User: The target is the 50S ribosomal protein L29 of a Terriglobia bacterium: MPKRHRHPLTKHLRIIRQSLTAIDRSLGRVVALTNRAVRGASADRGPQKRKLKLSPKRRAELKLQGQYMGYVRRLKPRQKAQVKALRMEKGVRAAIEIARRMAKA
The starting nanobody is: QVQLVESGGGLVQPGGSLRLSCAASRSISDFLSVGWYRQAPGKERESVASHFIMDYINYADSVKGRFTISRDNAKNTVYLQMNSLKPEDTAVYYCTTKDPDDKGRSWGQGTQVTVSS

Predicted starting complex, target first:
């Protein structure tokens, strides 16, 4: 559980949660279009006083993070360490490509 | 700790070729990267070629097309084939490795490459 003082991890977890909320909202629109009888006029109060739309840049970043985690979780511990270090050195795109190759081998 | 021993340096004429070798004291497949740096007199040490895991290779722009890094995991050896050498390539060449746990780089003692008429 979180420590008494806020850590940088708490900020990152909040960002991840925000991203997942945006994805969930998109899925909810699809469901709403197919299930029109459910919706009253409870036109959502949306997030209070804030915009919910993801920018194209932020959406791309989430896609990259998802790809990265998807391949990395399949790797053995030594391979994970190598790919994580590669990400820090050469960025997430290089790390995804290498993780993908390792996961298929 | 890893020990790295370079060899293959020397004096060569412009347009000539040299092949550098670097023998490592342990398996080179354990590293994030193996590679070559060089340092010319009065300049900072610079990356020349890096061989990351899964054949992910980077070269400095100044050597692309002329230098080729390769490795032989069975021999724990890293190579740098240097073709079309120029006087600007004159430097001490260092073999280097980087651990994936972010403990920094290990370095060899260096081998001198001199390109001169």
């Amino acid at each position: 559980m979180p420590k008494r003082h806020r850590h940088p991890l708490t900020k990152h977890l909040r960002i991840i949660r925000q991203s997942l909320t945006a994805i969930d909202r998109s899925l909810g629109r699809v469901v709403a279009l197919t299930n029109r009888a459910v919706r009253g006029a409870s036109a959502d109060r949306g997030p209070q006083k804030r915009k919910l739309k993801l920018s194209p840049k932020r959406r791309a970043e989430l896609k990259l993070q998802g790809q990265y985690m998807g391949y990395v979780r399949r790797l053995k511990p030594r391979q994970k360490a190598q790919v994580k270090a590669l990400r820090m050195e050469k960025g997430v795109r290089a790390a995804i490509e290498i993780a993908r190759r390792m996961a298929k081998a | 700790q890893v020990q790295l021993v370079e060899s293959g340096g020397g004096l060569v004429q412009p347009g000539g070729s040299l092949r550098l070798s670097c023998a490592a004291s342990r398996s080179i497949s354990d590293f994030l990267s193996v590679g070559w740096y060089r340092q010319a007199p009065g300049k900072e040490r610079e990356s020349v070629a890096s061989h990351f895991i899964m054949d992910y290779i980077n070269y400095a722009d100044s050597v692309k097309g002329r230098f080729t890094i390769s490795r032989d995991n069975a021999k724990n050896t890293v190579y740098l084939q240097m073709n079309s050498l120029k006087p600007e390539d004159t430097a001490v060449y260092y073999c280097t490795t980087k651990d994936p746990d972010d403990k920094g780089r290990s370095w060899g003692q260096g081998t001198q490459v001199t390109v001169s008429s």
Where do they meet?

Advisor: On the target's helices, between R78 and M102, where nonpolar A81, A85, L86, M88, A94, I98 and M102 mix with polar Q82, acidic E89 and basic R78, K90 and R101. Numbering is sequential along each chain, not an antibody scheme. All structures and binding effects here are computed, not measured. Each step edits the nanobody and is compared with the incumbent, the best design so far.

User: The first step is L32→E/N58→D/P100→N. L32 rests on the target's A85 and L86, N58 hydrogen-bonds to its K90, and P100 meets its A81 and Q82. What happens?

Advisor: The predicted effect is negative, with no reliable pose. Putting polar groups against nonpolar helix surface may be costly, though no edit is isolated.

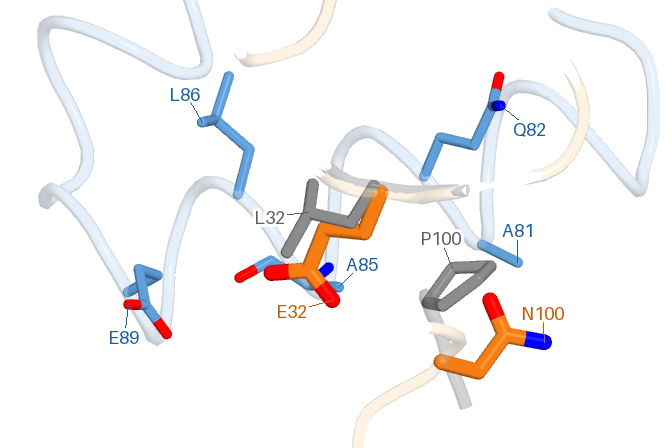
L32→E and P100→N are overlaid on the starting pose near target A81, Q82, A85 and L86, with old side chains gray, new ones orange and target residues blue. Here and below, any dashes link polar atoms that lie close in one sampled model; the text goes by what most predictions agree on, which may be fewer bonds.

User: What about L32→E/K98→S/R105→K? Besides L32's packing, this involves K98 and R105, both salt-bridged to target E89.

Advisor: The modelled interaction gets weaker, and its geometry is uncertain. Adding an acid near target E89 while removing a positive partner plausibly upsets the charge balance.

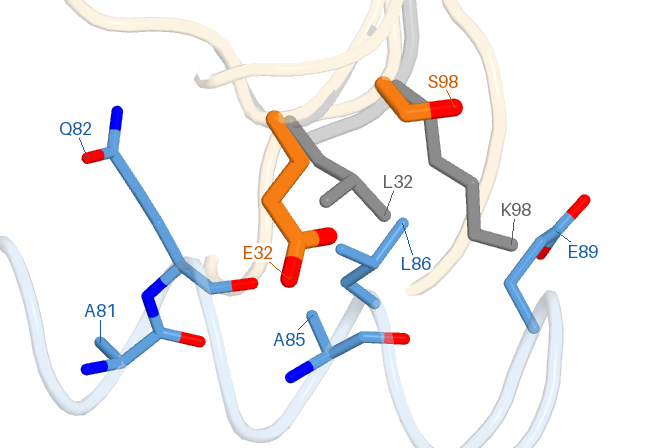
L32→E and K98→S are overlaid on the starting pose beside target A85, L86 and E89.

User: And F52→E, in CDR2, where the ring lies against target L86, E89 and K90?

Advisor: A predicted loss, without a dependable pose. Glutamate could pair with K90, but it gives up the ring's broad surface and likely repels E89.

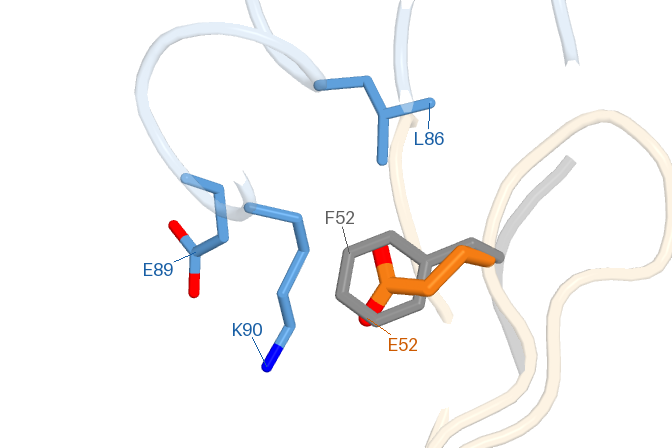
F52→E is overlaid on the starting pose by target L86, E89 and K90.

User: Next is L32→I/M54→G/P100→F. L32 and P100 sit as before; M54 touches target I98, R101 and M102, with a backbone hydrogen bond to R101.

Advisor: This variant is predicted to bind more weakly, and its placement is unresolved. Glycine may leave a gap or phenylalanine may crowd the helix; the effects cannot be separated.

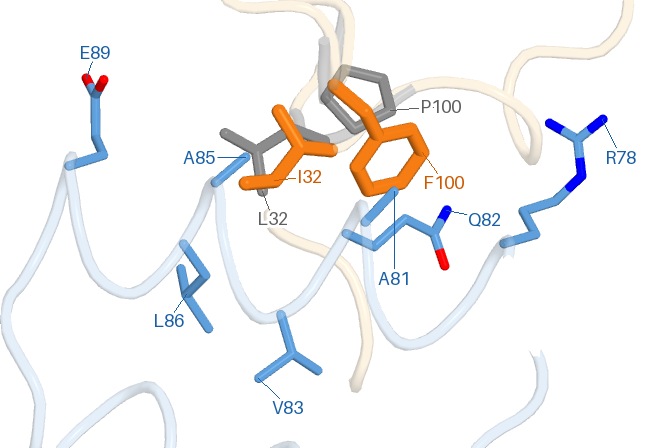
L32→I and P100→F are overlaid on the starting pose near target A81, Q82, A85 and L86.

User: How does M54→I fare alone, at that same patch?

Advisor: The predicted effect is negative, and no clear pose emerges. Both residues are hydrophobic, so methionine's reach and flexibility probably matter.

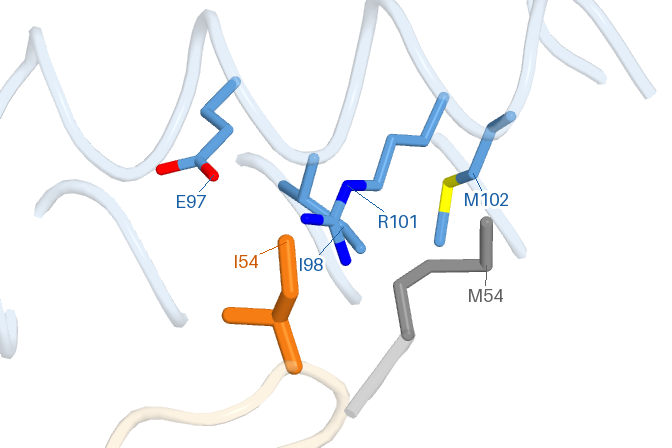
M54→I appears beside target I98, R101 and M102.

User: And N58→D alone, changing the hydrogen-bond partner of target K90?

Advisor: A predicted gain, making this the incumbent. Yet D58 only grazes K90. Binder D55 gains a backbone hydrogen bond to target R101 and Y56 reaches target E97, while CDR1 loses D30's salt bridge to target R78 and F31's backbone hydrogen bond to target Q82. An acid may suit these basic surroundings, but the contacts offer no clear explanation.

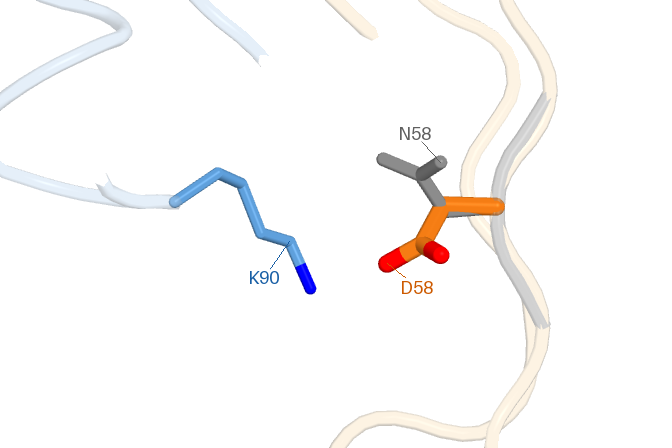
N58→D is shown by target K90, with the old binder overlaid on the new pose.

User: Now S50→G/Y56→V. S50 just brushes target K90, while Y56 spans target A94, E97, I98 and R101.

Advisor: The modelled interaction gets much weaker, with no trustworthy pose. Valine probably cannot cover what tyrosine does, though glycine could also loosen the binder's strand.

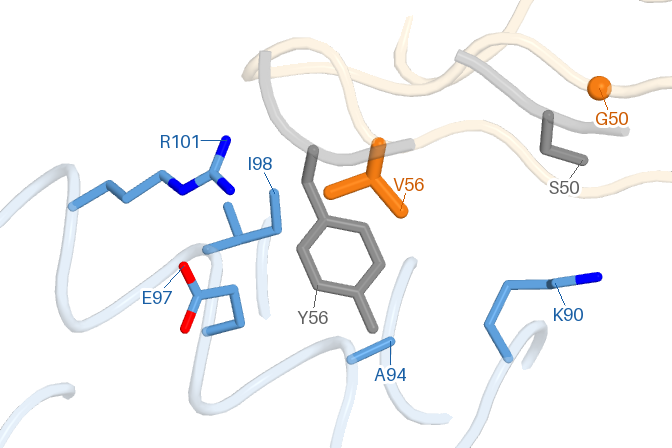
Y56→V and S50→G appear near target K90, A94, I98 and R101.

User: What of L32→I/S50→E? L32 currently contacts target Q82 and L86, and S50 remains at the edge of K90.

Advisor: The prediction is essentially unchanged, so the incumbent stays. I32 sits against target Q82 and A85, while E50 comes close to the like-charged target E89. Isoleucine seems tolerable, although opposing effects could cancel.

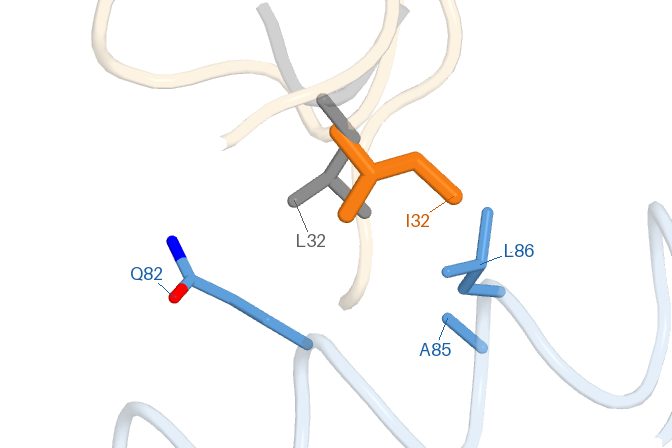
L32→I is shown with target Q82, A85 and L86.

User: Then D58→P/P100→V, where D58 has only marginal contact with target K90, and P100 with target Q82?

Advisor: This design is predicted to bind more tightly and becomes the incumbent. P58 leans on target K90, and V100 on target A81 and Q82. Binder D30 gains a backbone hydrogen bond to target R78, and Y56 trades target E97 for L86. Closer nonpolar packing is a plausible reason, with neither edit isolated.

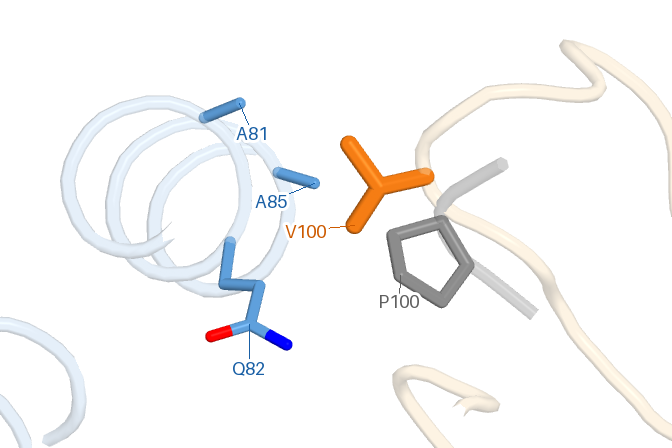
P100→V appears against target A81, Q82 and A85.

User: Consider D30→E/L32→F/F52→V. D30 has that backbone bond, L32 touches target Q82, A85 and L86, and F52 covers target L86, E89 and K90.

Advisor: A large predicted loss, leaving no credible pose. Enlarging one hydrophobic residue and shrinking another may spoil the fit around target L86, and D30→E could contribute.

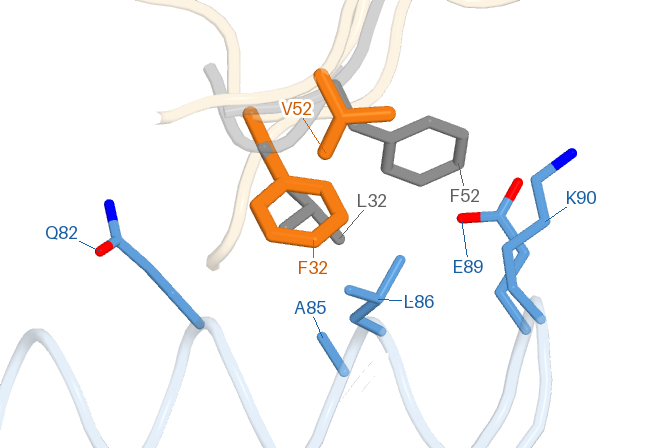
L32→F and F52→V are shown around target A85, L86, E89 and K90.

User: And I53→T/R105→K? I53 nestles against target Q82 and I98, and R105 pairs with target E89.

Advisor: The predicted effect is strongly negative, and the pose is undetermined. Threonine offers less nonpolar surface, and lysine keeps the charge but has fewer hydrogen-bond donors than arginine. Either might be responsible.

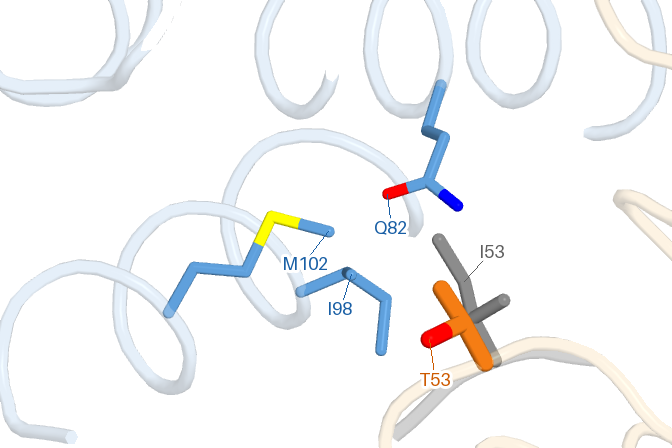
I53→T appears near target Q82, I98 and M102.

User: Next comes P58→S/K103→R/G104→R. P58 rests on target K90; the two CDR3 residues make no lasting contact.

Advisor: The modelled interaction gets stronger, and all three edits enter the incumbent. S58 hydrogen-bonds to target K90. R103 lies on target M88 and salt-bridges to E89, while R104 finds no regular partner. Binder K98 also packs against E89 and regains its salt bridge, though L32 leaves target Q82 and Y56 leaves target L86. Better charge pairing at E89 may help, but the credit cannot be divided.

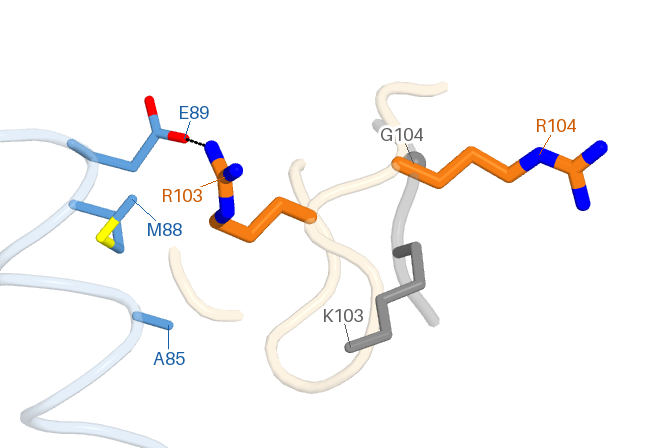
K103→R and G104→R are shown near target A85, M88 and E89.

User: What about L32→N/S58→T/D101→N? L32 now contacts target A85, L86 and E89, S58 bonds to target K90, and D101 salt-bridges to target R78.

Advisor: It is predicted to bind far more weakly. N32 shifts to target Q82, hydrogen-bonding to its backbone; T58 merely packs against K90; N101 has no stable partner. Binder Y56 regains target L86, but K98 loses target E89 and R103 loses target M88. The new hydrogen bond apparently cannot repay the lost packing and salt bridges.

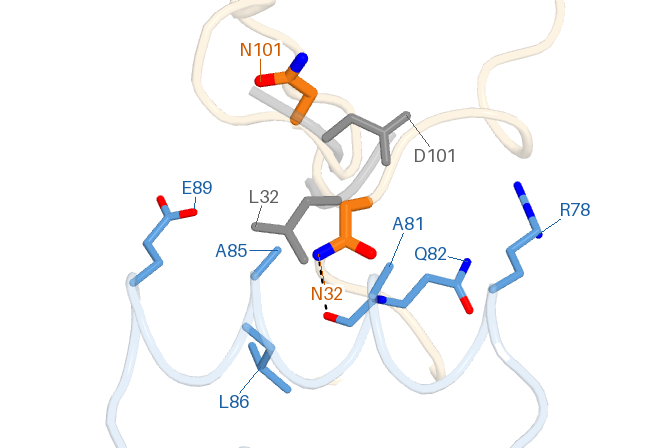
L32→N and D101→N appear with target R78, Q82, A85 and L86.

User: And F52→E/R103→S, with F52 on target L86 and K90, and R103 on target M88 and E89?

Advisor: A steep predicted loss, with no settled pose. F52→E is already unfavorable alone in the starting design, and removing the arginine may compound that.

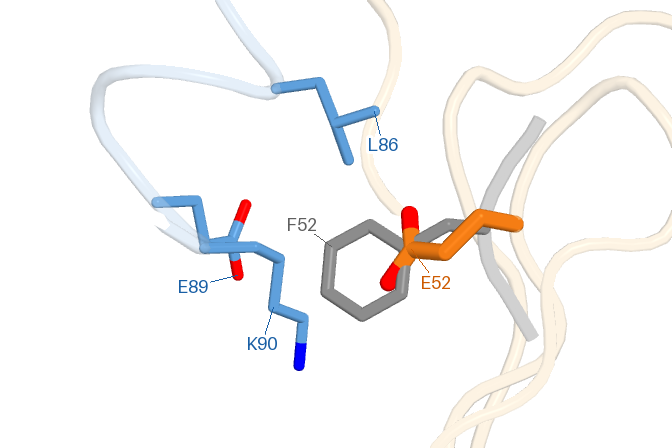
F52→E is shown beside target L86, E89 and K90.

User: How about F52→Y, at that same L86 and K90 contact?

Advisor: The predicted effect is neutral, and the incumbent keeps F52. Tyrosine touches target L86, E89 and K90, suggesting that the ring does the work and the hydroxyl adds little.

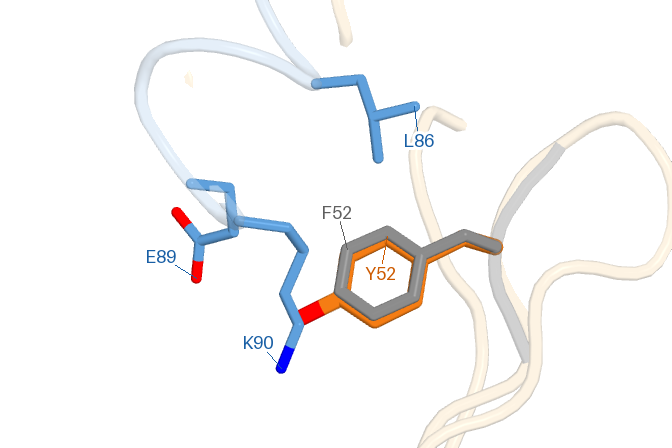
F52→Y appears with target L86, E89 and K90.

User: What does D101→R do, given the aspartate's salt bridge to target R78?

Advisor: The modelled interaction gets weaker. The new arginine makes no persistent contact. Losing the bridge is the likely cost, perhaps with repulsion from R78.

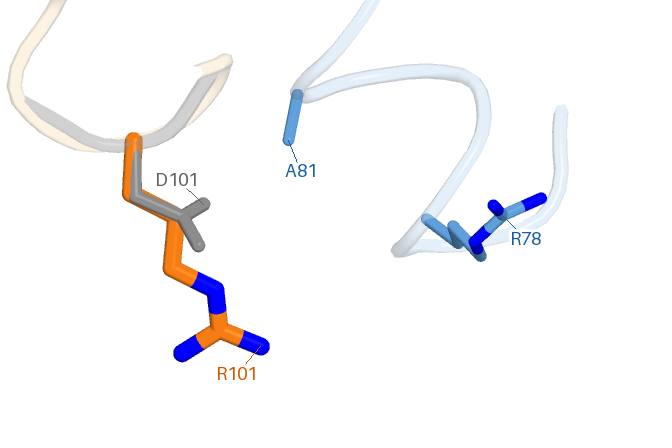
D101→R is shown near target R78 and A81.

User: And S58→T alone, where serine hydrogen-bonds to target K90?

Advisor: No appreciable predicted change, so S58 stays. Threonine scarcely reaches K90, which suggests the bond is dispensable. It also points to L32→N, D101→N or both as the likelier cause of the earlier loss involving T58.

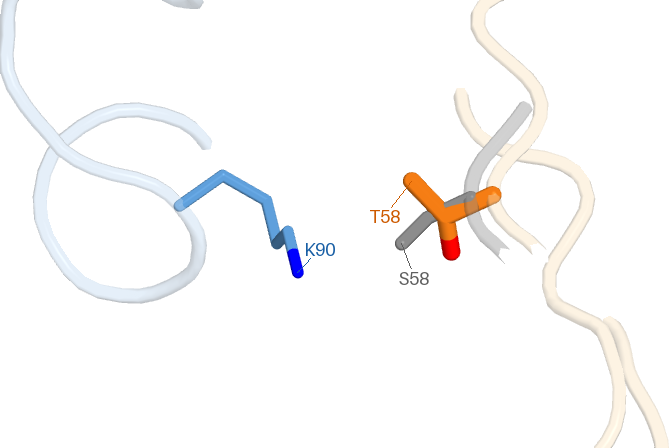
S58→T appears beside target K90.

User: What about L32→M/S58→G? L32 lies on target A85, L86 and E89, and S58 bonds to target K90.

Advisor: The predicted effect is sharply negative, with no convincing pose. Methionine may fit worse than branched leucine, or glycine may make the backbone too flexible; neither is tested alone.

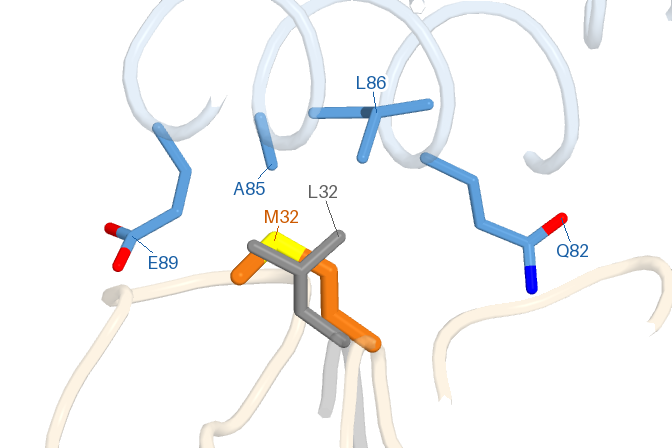
L32→M is shown with target Q82, A85, L86 and E89.

User: Which design is best overall?

Advisor: The incumbent, which differs from the start by N58→S/P100→V/K103→R/G104→R: QVQLVESGGGLVQPGGSLRLSCAASRSISDFLSVGWYRQAPGKERESVASHFIMDYISYADSVKGRFTISRDNAKNTVYLQMNSLKPEDTAVYYCTTKDVDDRRRSWGQGTQVTVSS
It is predicted to bind far more tightly than the starting nanobody, with moderate confidence in the modelled interface.

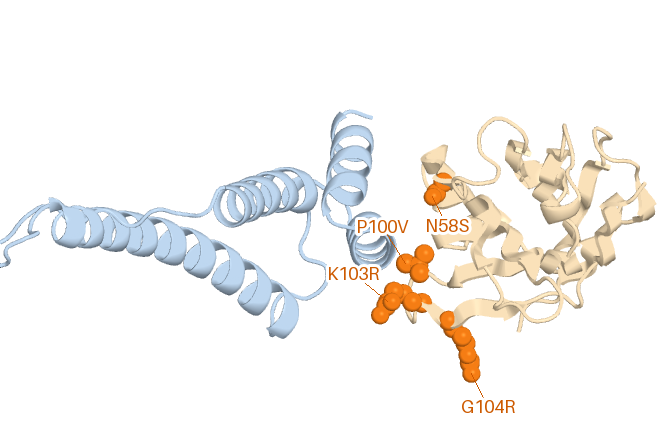
The final complex shows the target in pale blue, the binder in pale orange and the side chains that differ from the start as orange spheres.

User: So what does this target want from a binder?

Advisor: The predictions favor a closely fitted hydrophobic core with complementary charges around it. In the binder, that means leucine or perhaps isoleucine at 32, by target A85 and L86, and phenylalanine or tyrosine at 52, over target L86 and K90. Binder I53, M54 and Y56 surround target I98, with the most direct evidence for methionine at 54. V100 fits against target A81 and Q82, although its benefit is never isolated.

Among charges, the predictions favor binder K98 and R103 facing target E89, and binder D101 facing target R78. Position 58, beside target K90, is more permissive: aspartate, proline, serine and threonine all appear in designs that hold or improve the prediction.

They disfavor glutamate at binder position 52, isoleucine at 54 and arginine at 101. From combined edits only, they also caution against polar or bulkier residues at 32, smaller side chains at 52, 53, 54 or 56, and removing the positive partners of target E89.